# Step by Step Along an Antibody Interface: SSCRP Protein

The target is SSCRP protein from Clavicipitaceae, and the binder is an antibody Fv made of a heavy (VH) and a light (VL) variable domain. Residues are numbered sequentially along each chain as shown.

Target sequence: MLAIRMLASVAALATATHALTIRNAHVADFRLYGEQGCFADNQGIWTVISEDFAPNECKGLNGYVPRSIRNQDTNPGCTLSFYTDEACSTAGKRDCAPGQCCDSAQGWKAWSMVC

Starting binder, the first parent sequence: VH: QVQLVQSGAEVKKPGSSVKVSCKASGGSFNNRDVSWVRQAPGQGLEWMGWINPHFGITNYAQKFQGRVIITADESSNTAYMELNSLKSEDTAVYYCAKEMEAIPGTGGKLFDFAFDIWGQGTMVTVSS VL: DIVLTQTPLSLPVSLGDQASISCRSSQSLLNSRGNNLLHWYLQKPGQSPKLLIYKASNRYSGVPDRFSGSGSGTDFTLKISRVEAEDLGVYFCSQALNSPPITFGAGTKLELK

Backbone model:
């Protein structure tokens, strides 16, 4: 009886801890489009978790070159940026605010995150 | 698993307004867009608009622009659809629907505006 | 606007029959990543729609393997290998290539003979 109650209490705490960990691990979602305007040629959504990046680390888009990206969600205190080259040059850098559709006529080739 | 629970059926007079609620139970919308879709009796499905429930950003079908207001209250996990200036043609079942969740860290899986979770529907009858 | 045309609009069957439902799109639903953004839903009598197939051929969780989707570009097919009573209802296709707005086919009613 006591051991069963302790196991149930531990399971409840573990469940709550896992839920908080899952929520904290998620950082951002962004949608990719082949055309400007976040409408045509839907290419999918990219989900970012905390393990995917170091602060301002230059990350690729797996060879995709979307011409618009919608910042679907980004956790408070984090900044999502996109780059028109694979080297994350500052000349082609743009911060993309939550909810914003961020266009690039030449296309986006990389991203970075800082929290 | 998340369930979407909608408010009860309503009978309305022409020219009035209706506000239907859609509560996420057993989880959250997971920052996915929530759409409203209606179905007139014996008819097909008609997309009305969507909201991002975290940021409150909306998009409405042109047919409903100016008559529909979609809102969300993130603290209560509830989305709302208000339709104004009701006509008899607005008699329908109104559904809320949630997009499929993305798999974290995978870059583009399970993406597509596929609605994996639907509310039970809310019948709105507009009659004199 | 992308128009989805479903055929037939009504499909009478006996239980145990194979059923085949077509959805034709006014333009290709193949995106630049090679995915067909065409989905299938079933609406059983008195119920809300339920997702069956996403991206033309992927069964959603919990959908029986007697359901299969095929096709690419403009022509898509949903098959049921052995119709059961719980499969009766209206089947809708939808497109997500150019969205919003999301658009639907008019539906195919699967009903007993």
């Amino acid at each position: 009886m006591l051991a069963i109650r302790m196991l149930a209490s531990v399971a409840a705490l573990a469940t709550a801890t896992h839920a908080l960990t899952i929520r904290n691990a998620h950082v951002a979602d962004f949608r990719l489009y082949g055309e400007q305007g976040c409408f045509a040629d839907n290419q999918g959504i990219w989900t970012v978790i905390s393990e995917d990046f170091a602060p301002n680390e230059c990350k690729g888009l797996n060879g995709y070159v979307p011409r618009s990206i919608r910042n679907q969600d980004t956790n408070p205190g984090c900044t999502l940026s996109f780059y028109t080259d694979e080297a994350c040059s500052t000349a082609g850098k743009r911060d993309c605010a939550p909810g914003q559709c961020c266009d690039s006529a030449q296309g986006w080739k990389a991203w970075s995150m800082v929290c | 698993q998340v369930q979407l629970v909608q408010s009860g059926a309503e009978v309305k007079k022409p020219g009035s307004s209706v506000k239907v609620s859609c509560k996420a139970s057993g989880g959250s919308f997971n920052n996915r867009d929530v759409s409203w879709v209606r179905q007139a009796p014996g008819q097909g499905l008609e997309w009305m608009g969507w909201i991002n429930p975290h940021f409150g950003i909306t998009n409405y079908a042109q047919k409903f622009q100016g008559r529909v207001i979609i809102t969300a209250d993130e603290s209560s996990n509830t989305a709302y659809m208000e339709l104004n200036s009701l006509k008899s043609e607005d008699t329908a079942v109104y559904y809320c629907a949630k997009e499929m969740e993305a798999i974290p860290g995978t870059g583009g899986k399970l993406f597509d505006f596929a609605f994996d979770i639907w509310g039970q529907g809310t019948m709105v009858t507009v009659s004199s | 606007d992308i128009v989805l045309t479903q055929t037939p609009l009504s499909l009478p069957v006996s239980l145990g029959d194979q059923a085949s439902i077509s959805c034709r799109s006014s333009q290709s639903l193949l995106n630049s990543r090679g995915n067909n953004l065409l989905h299938w839903y079933l609406q059983k009598p008195g119920q809300s729609p339920k997702l069956l197939i996403y991206k033309a051929s992927n069964r959603y969780s919990g959908v029986p393997d007697r359901f299969s989707g095929s096709g690419s570009g403009t022509d898509f097919t949903l098959k049921i290998s052995r119709v059961e009573a719980e499969d009766l209802g209206v089947y809708f296709c939808s497109q997500a290539l150019n969205s919003p707005p999301i658009t639907f086919g008019a539906g195919t009613k699967l009903e007993l003979k």

Both the complexes and their rankings come from computer modelling; nothing here was measured in a laboratory.

## CDR-L1, CDR-H1 and the CDR3 loops

Step 1 combined four mutations: VH N52→F in CDR-H2, VH F111→V in CDR-H3, and VL N31→T and VL S32→Y in CDR-L1. The variant ranked far worse than the parent sequence, which was kept. In the parent, VL N31 formed an H-bond to the backbone of target N42, while VL S32 formed H-bonds to target D41 and Q43. VH N52 and F111 made only slight contact, near target Q72 and near G44 and I45. The model of the variant did not settle into a trustworthy placement, so its new contacts cannot be read. Tyrosine is much larger than serine and may have crowded the D41 and Q43 site, but four changes came together and none can be singled out.

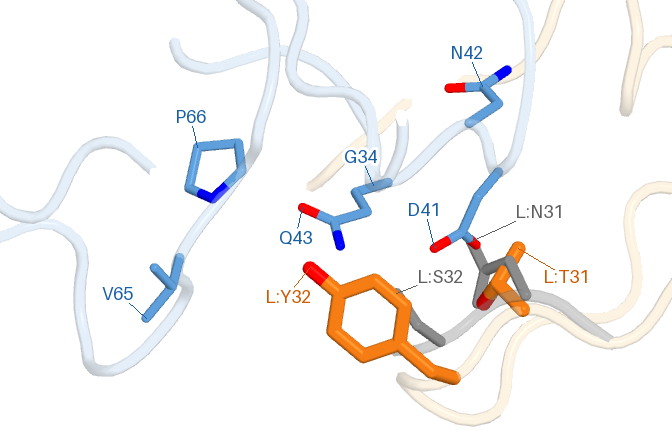
VL S32→Y and N31→T, with the old side chains in gray, the new ones in orange and target residues such as D41, N42 and Q43 in blue, the variant laid onto the earlier pose. Throughout, dashed lines are the polar contacts of just the one model drawn; the text goes by what most predictions agree on, which may be fewer bonds.

Step 2 made one mutation, VH D33→R in CDR-H1. It was far inferior by the score, and the parent sequence stayed as it was. The aspartate had formed an H-bond to target Q72, with target R31 nearby. The variant again gave no dependable placement. A likely reason is charge: the mutation replaced a negative side chain with a positive one close to the target's own arginine.

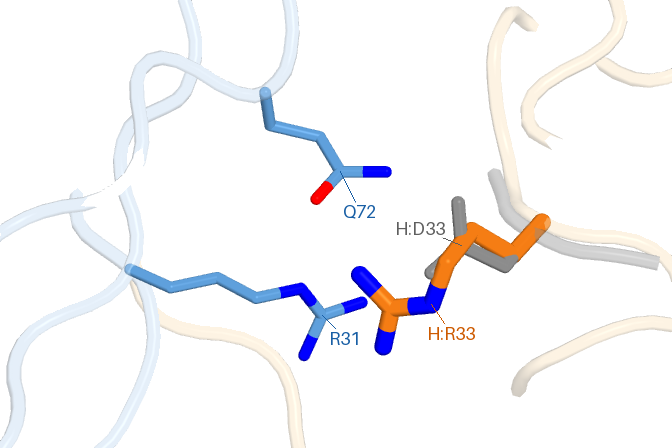
VH D33→R beside target R31 and Q72, the variant laid onto the earlier pose.

Step 3 paired VH P104→F in CDR-H3 with VL L97→G in CDR-L3. The pair ranked far worse and was not carried forward. VH P104 had no lasting contact with the target, whereas VL L97 shared a backbone-to-backbone H-bond with target N42. No reliable arrangement emerged for the variant. Phenylalanine is bulkier than proline and glycine is smaller than leucine, so either change may have upset the fit; the contacts do not say which mattered.

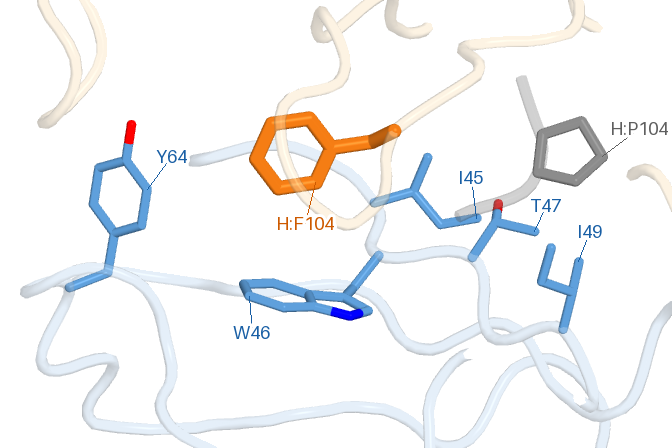
VH P104→F near target I45, W46, T47, I49 and Y64, the variant laid onto the earlier pose.

Step 4 paired VL S32→M in CDR-L1 with VL L97→I in CDR-L3. This variant ranked worse, and the parent sequence remained unchanged. The parent's serine had H-bonds to target D41 and Q43, and L97 had its backbone link to target N42. The new complex was too uncertain to compare contact by contact. Methionine's side chain cannot replace serine's H-bonds, which may have contributed, although the L97 mutation could also have played a part.

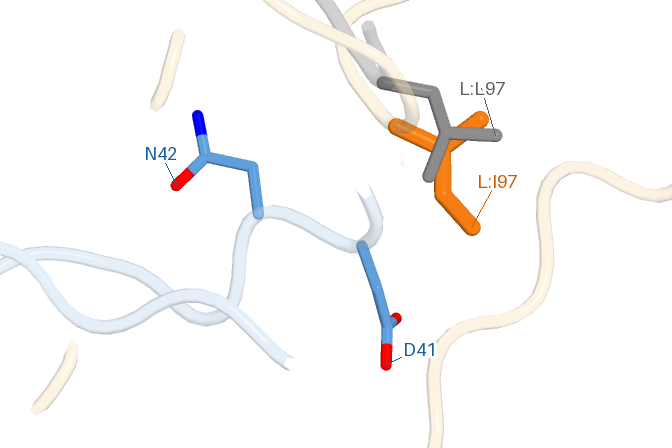
VL L97→I next to target D41 and N42.

## CDR-H1 and CDR-H2 beside D73

Step 5 brought together VH N31→R in CDR-H1, VH N52→Y in CDR-H2, and VH I103→P and VH F111→Y in CDR-H3. It ranked better than its parent, so all four mutations were carried forward. VH N31 had contacted target Q72 and D73; as arginine it formed an H-bond to target H26 and lay against H26 and D73. VH Y52 packed against target Q72 and D73 and added an H-bond to D73, where asparagine had made little contact. VH Y111 gained a backbone-to-backbone H-bond with target I45, while position 103 touched nothing steadily before or after. The larger polar side chains at 31 and 52 probably suited the acidic D73 area, but the gain belongs to the set, not to any one member.

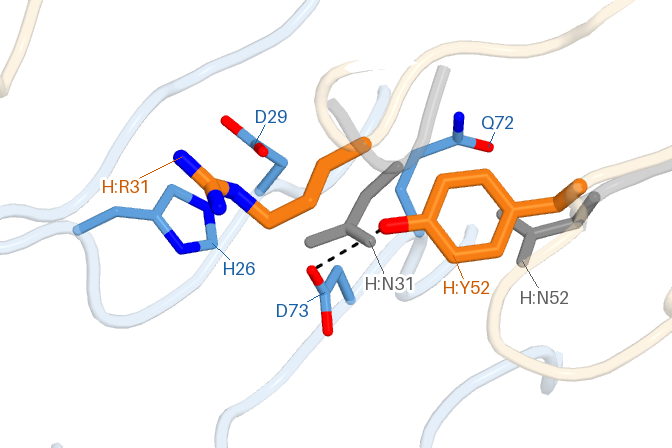
VH N31→R and N52→Y around target H26, D29, Q72 and D73.

Step 6 joined VH I57→L in CDR-H2 to VL S99→D in CDR-L3. The pair was superior by the score, and both mutations entered the parent sequence. VH I57 had packed on target G99; leucine kept that contact and also reached R70. VL D99 retained the backbone-to-backbone H-bond that S99 had made with target F39. Elsewhere, VH Y52 gained an H-bond to target D29, while VL N98 lost contacts with target F39 and D41. The broader contact of leucine may have helped, though the share of each mutation is unknown.

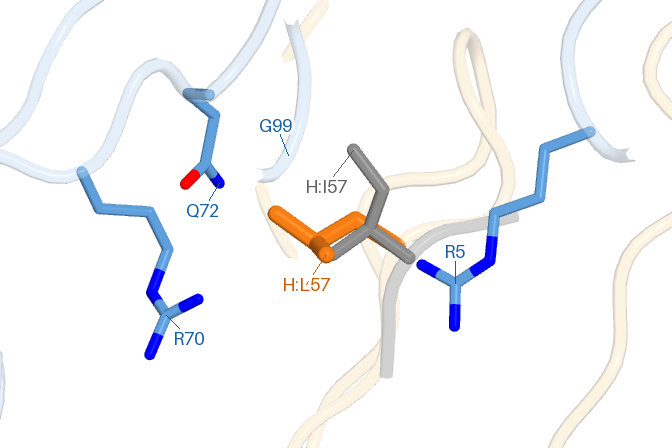
VH I57→L near target R5, R70, Q72 and G99, the old binder laid onto the new pose.

## CDR-L1 and CDR-H2 around N42 and D73

Step 7 tested VL L37→H alone, in CDR-L1. It ranked worse, so leucine was retained. L37 had packed on target N42; histidine still did, and added an H-bond to the N42 backbone. Meanwhile, VH L57 lost its packing on target G99 and VH G108 its backbone H-bond to target D52. One extra H-bond evidently did not offset the overall change in the model, possibly because histidine is less greasy than leucine.

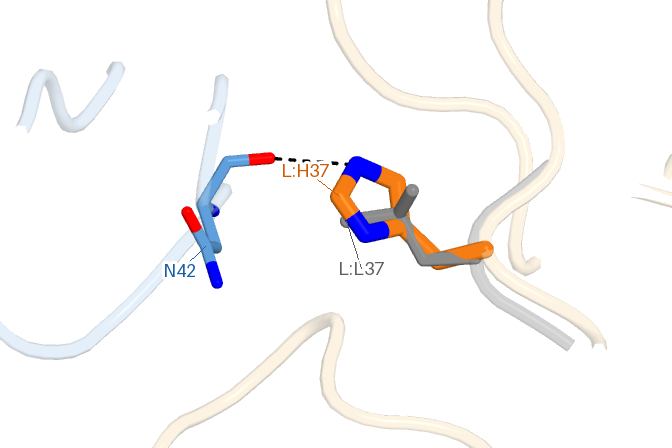
VL L37→H against target N42.

Step 8 changed VH Y52→F, in CDR-H2. The variant was inferior by the score, and tyrosine stayed in the parent sequence. The two residues differ by a single hydroxyl. Phenylalanine still packed on target Q72 and D73, but the H-bonds to target D29 and D73 disappeared, as did a salt bridge between VH D33 and target R31. The result suggests that the polar end of tyrosine mattered here, not just its aromatic ring.

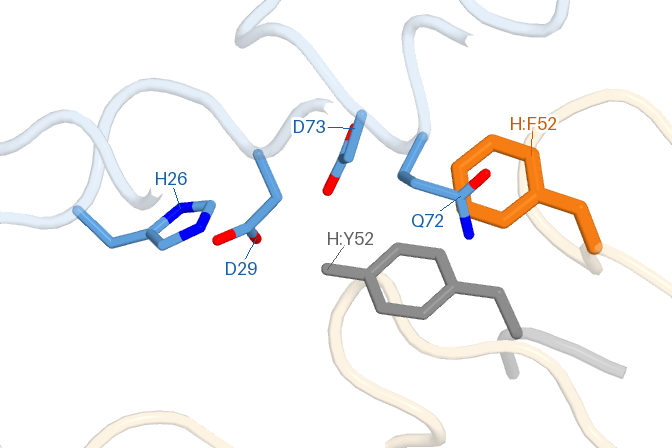
VH Y52→F near target H26, D29, Q72 and D73.

## CDR-L3 around N42, F39 and Y33

Step 9 introduced VL A96→D, in CDR-L3. It ranked better and became part of the parent sequence. Before and after, the contact recorded at this position was the same: a backbone H-bond to target N42. The aspartate side chain had no listed contact of its own, so the contacts leave the improvement unexplained.

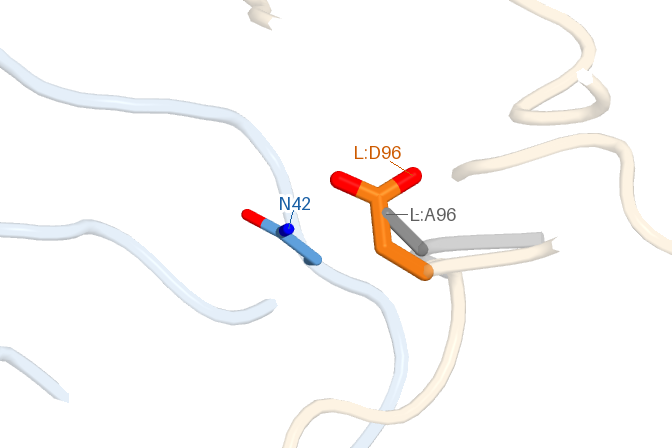
VL A96→D beside target N42.

Step 10 replaced VL P100→K, also in CDR-L3. This change ranked better, and lysine was carried forward. Proline had packed on target F39, which lysine only grazed. Next to it, however, VL D99 gained an H-bond to target Y33 and packed against it. VH Y52 lost its H-bond to target D29, and VH L57 its packing on Q72. The new D99 contacts may have outweighed these losses, but that remains an inference.

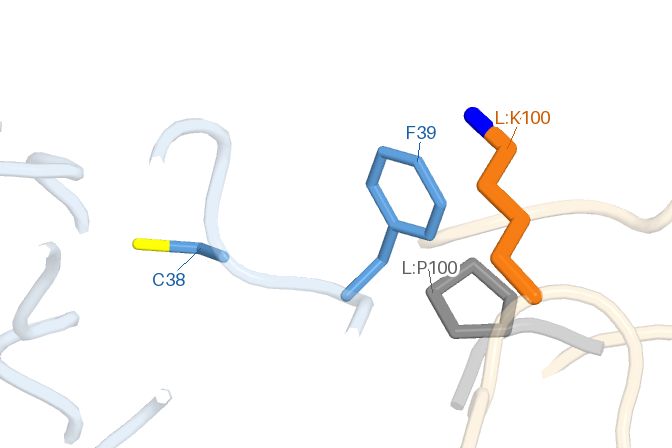
VL P100→K near target C38 and F39.

Step 11 combined VH R31→L in CDR-H1, VH Y52→D and VH H54→I in CDR-H2, and VL D99→S in CDR-L3. The combination ranked worse, and none of it was adopted. VH R31 had formed a salt bridge with target D73 and an H-bond to H26; leucine only packed on H26. VH D52 lost tyrosine's packing and its H-bond to D73, while VH I54 packed on D73 where histidine had made slight contact. VL S99 kept the backbone link to target F39 but lost Y33. Removing a positive charge and adding a negative one near acidic D73 is a plausible cause, without separating the four.

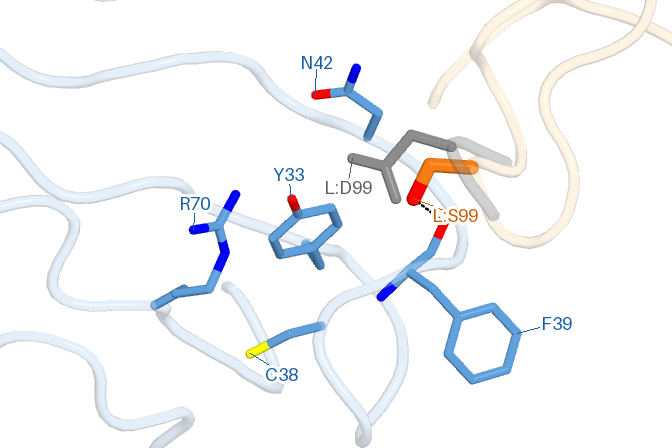
VL D99→S near target Y33, C38, F39, N42 and R70.

## CDR-L1, CDR-H1 and the core of CDR-H3

Step 12 joined VL N31→H and VL R33→S, both in CDR-L1. The pair ranked far worse, leaving the parent sequence unchanged. N31 had formed an H-bond to the backbone of target N42, and R33 had packed on target Q43 and Y64. The variant's placement was too unsure to read. Serine is far shorter than arginine and probably could not cover the same surface, although the histidine may also have contributed.

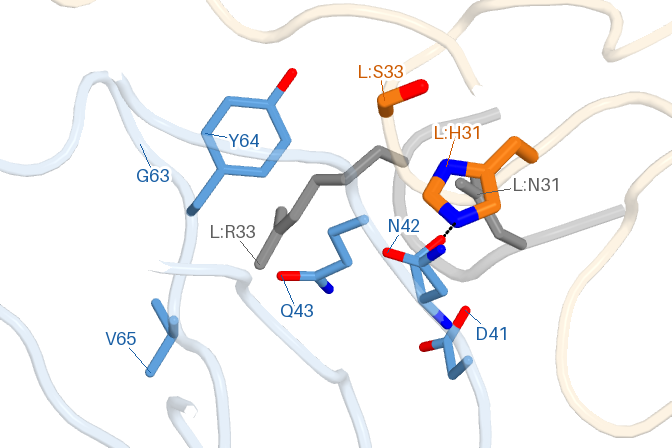
VL N31→H and R33→S near target D41, N42, Q43, G63, Y64 and V65.

Step 13 paired VH R32→P in CDR-H1 with VL D96→G in CDR-L3. It was inferior by the score, and both original residues were kept. VH R32 had formed a salt bridge with target D29 and packed on I45; proline barely met target R23. VL G96 preserved the backbone H-bond to target N42. The whole binder shifted, and VH R31 lost its salt bridge with target D73. Proline's lack of charge offers a reasonable explanation, but the D96 mutation cannot be excluded.

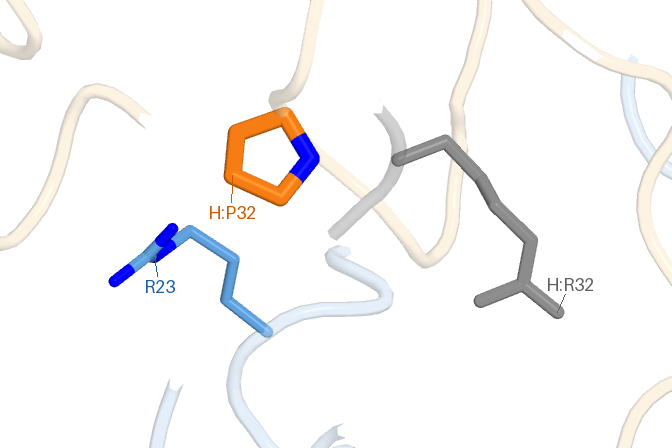
VH R32→P near target R23, the old binder laid onto the new pose.

Step 14 combined VH L110→Y and VH F113→K in CDR-H3 with VL N31→T in CDR-L1 and VL N98→W in CDR-L3. It ranked far worse, and the parent sequence stood. VH L110 had packed on target L32, G44, I45, W46 and Y64; tyrosine lost L32 and W46. VH F113 had packed on target N42 and G44, whereas lysine came near target R31. VL T31 lost the asparagine's H-bond to N42, while VL W98 added packing on F39 to that on A40. Like charges at VH K113 and target R31 probably hurt, but the four effects cannot be divided.

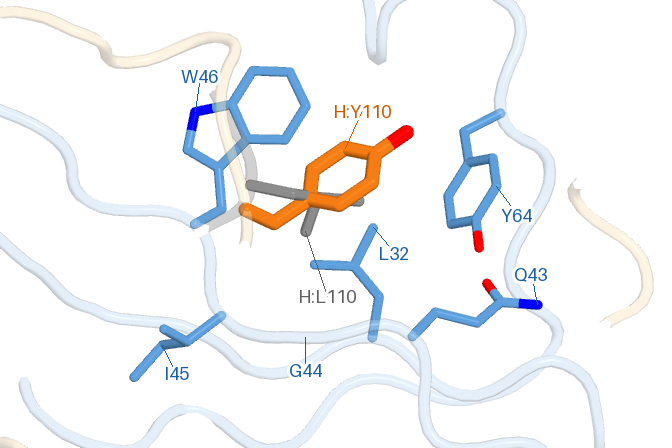
VH L110→Y among target L32, Q43, G44, I45, W46 and Y64.

Step 15 made VH E99→S, in CDR-H3. The variant ranked worse, so glutamate remained. Glutamate had formed a salt bridge with target R31; serine had no steady target contact. H-bonds from VH D33 to target Q72 and from VH Y52 to D73 were also lost. The simplest reading is that uncharged serine could not replace the attraction between glutamate and arginine.

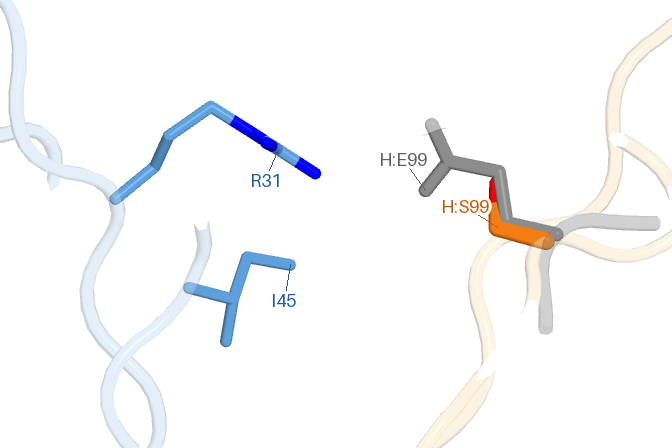
VH E99→S near target R31 and I45.

## The resulting complex

The best design overall was the parent sequence left by step 10. It carried VH N31→R, N52→Y, I57→L, I103→P and F111→Y, plus VL A96→D, S99→D and P100→K, and it ranked far better than the starting binder.

Final binder: VH: QVQLVQSGAEVKKPGSSVKVSCKASGGSFNRRDVSWVRQAPGQGLEWMGWIYPHFGLTNYAQKFQGRVIITADESSNTAYMELNSLKSEDTAVYYCAKEMEAPPGTGGKLYDFAFDIWGQGTMVTVSS VL: DIVLTQTPLSLPVSLGDQASISCRSSQSLLNSRGNNLLHWYLQKPGQSPKLLIYKASNRYSGVPDRFSGSGSGTDFTLKISRVEAEDLGVYFCSQDLNDKPITFGAGTKLELK

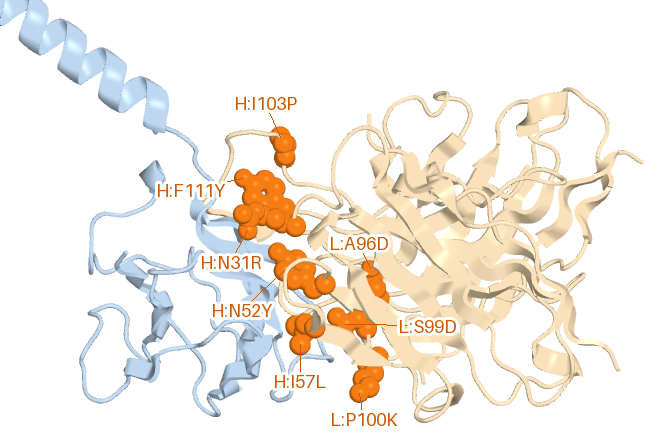
The whole final complex, with the target in pale blue, the binder in pale orange and the side chains that differ from the start as orange spheres.

## What this target wants from a binder

The predictions favor matching charge around two parts of the target. Near target R31, they favor acidic residues at VH 33 and VH 99; single mutations at both ranked worse, and arginine at 33 ranked far worse. Near target D29 and D73, they favor arginine at VH 31 and 32, though those positions were tested only in combinations. VH 52 suits tyrosine, which offers both a ring and a polar end: phenylalanine alone ranked worse there.

At the center, the modelled interface places greasy VH L110 against target L32, I45 and W46, with VH F113 beside N42 and G44. Keeping both is prudent, as is avoiding a positive charge at 113, but their mutations were tested together. VH 57 tolerates leucine and may benefit from it.

On the light chain, N31, S32 and R33 supply polar contacts to target D41, N42, Q43 and Y64. Every set that altered them ranked worse, so they are best left alone, with the caveat that none was changed singly. L37 is better supported as a greasy residue, since histidine alone ranked worse. In CDR-L3, aspartate at 96 and lysine at 100 each ranked better alone, for reasons the contacts explain poorly; aspartate at 99 is reasonable but was never isolated. L97 is best kept, provisionally, for its backbone link to target N42.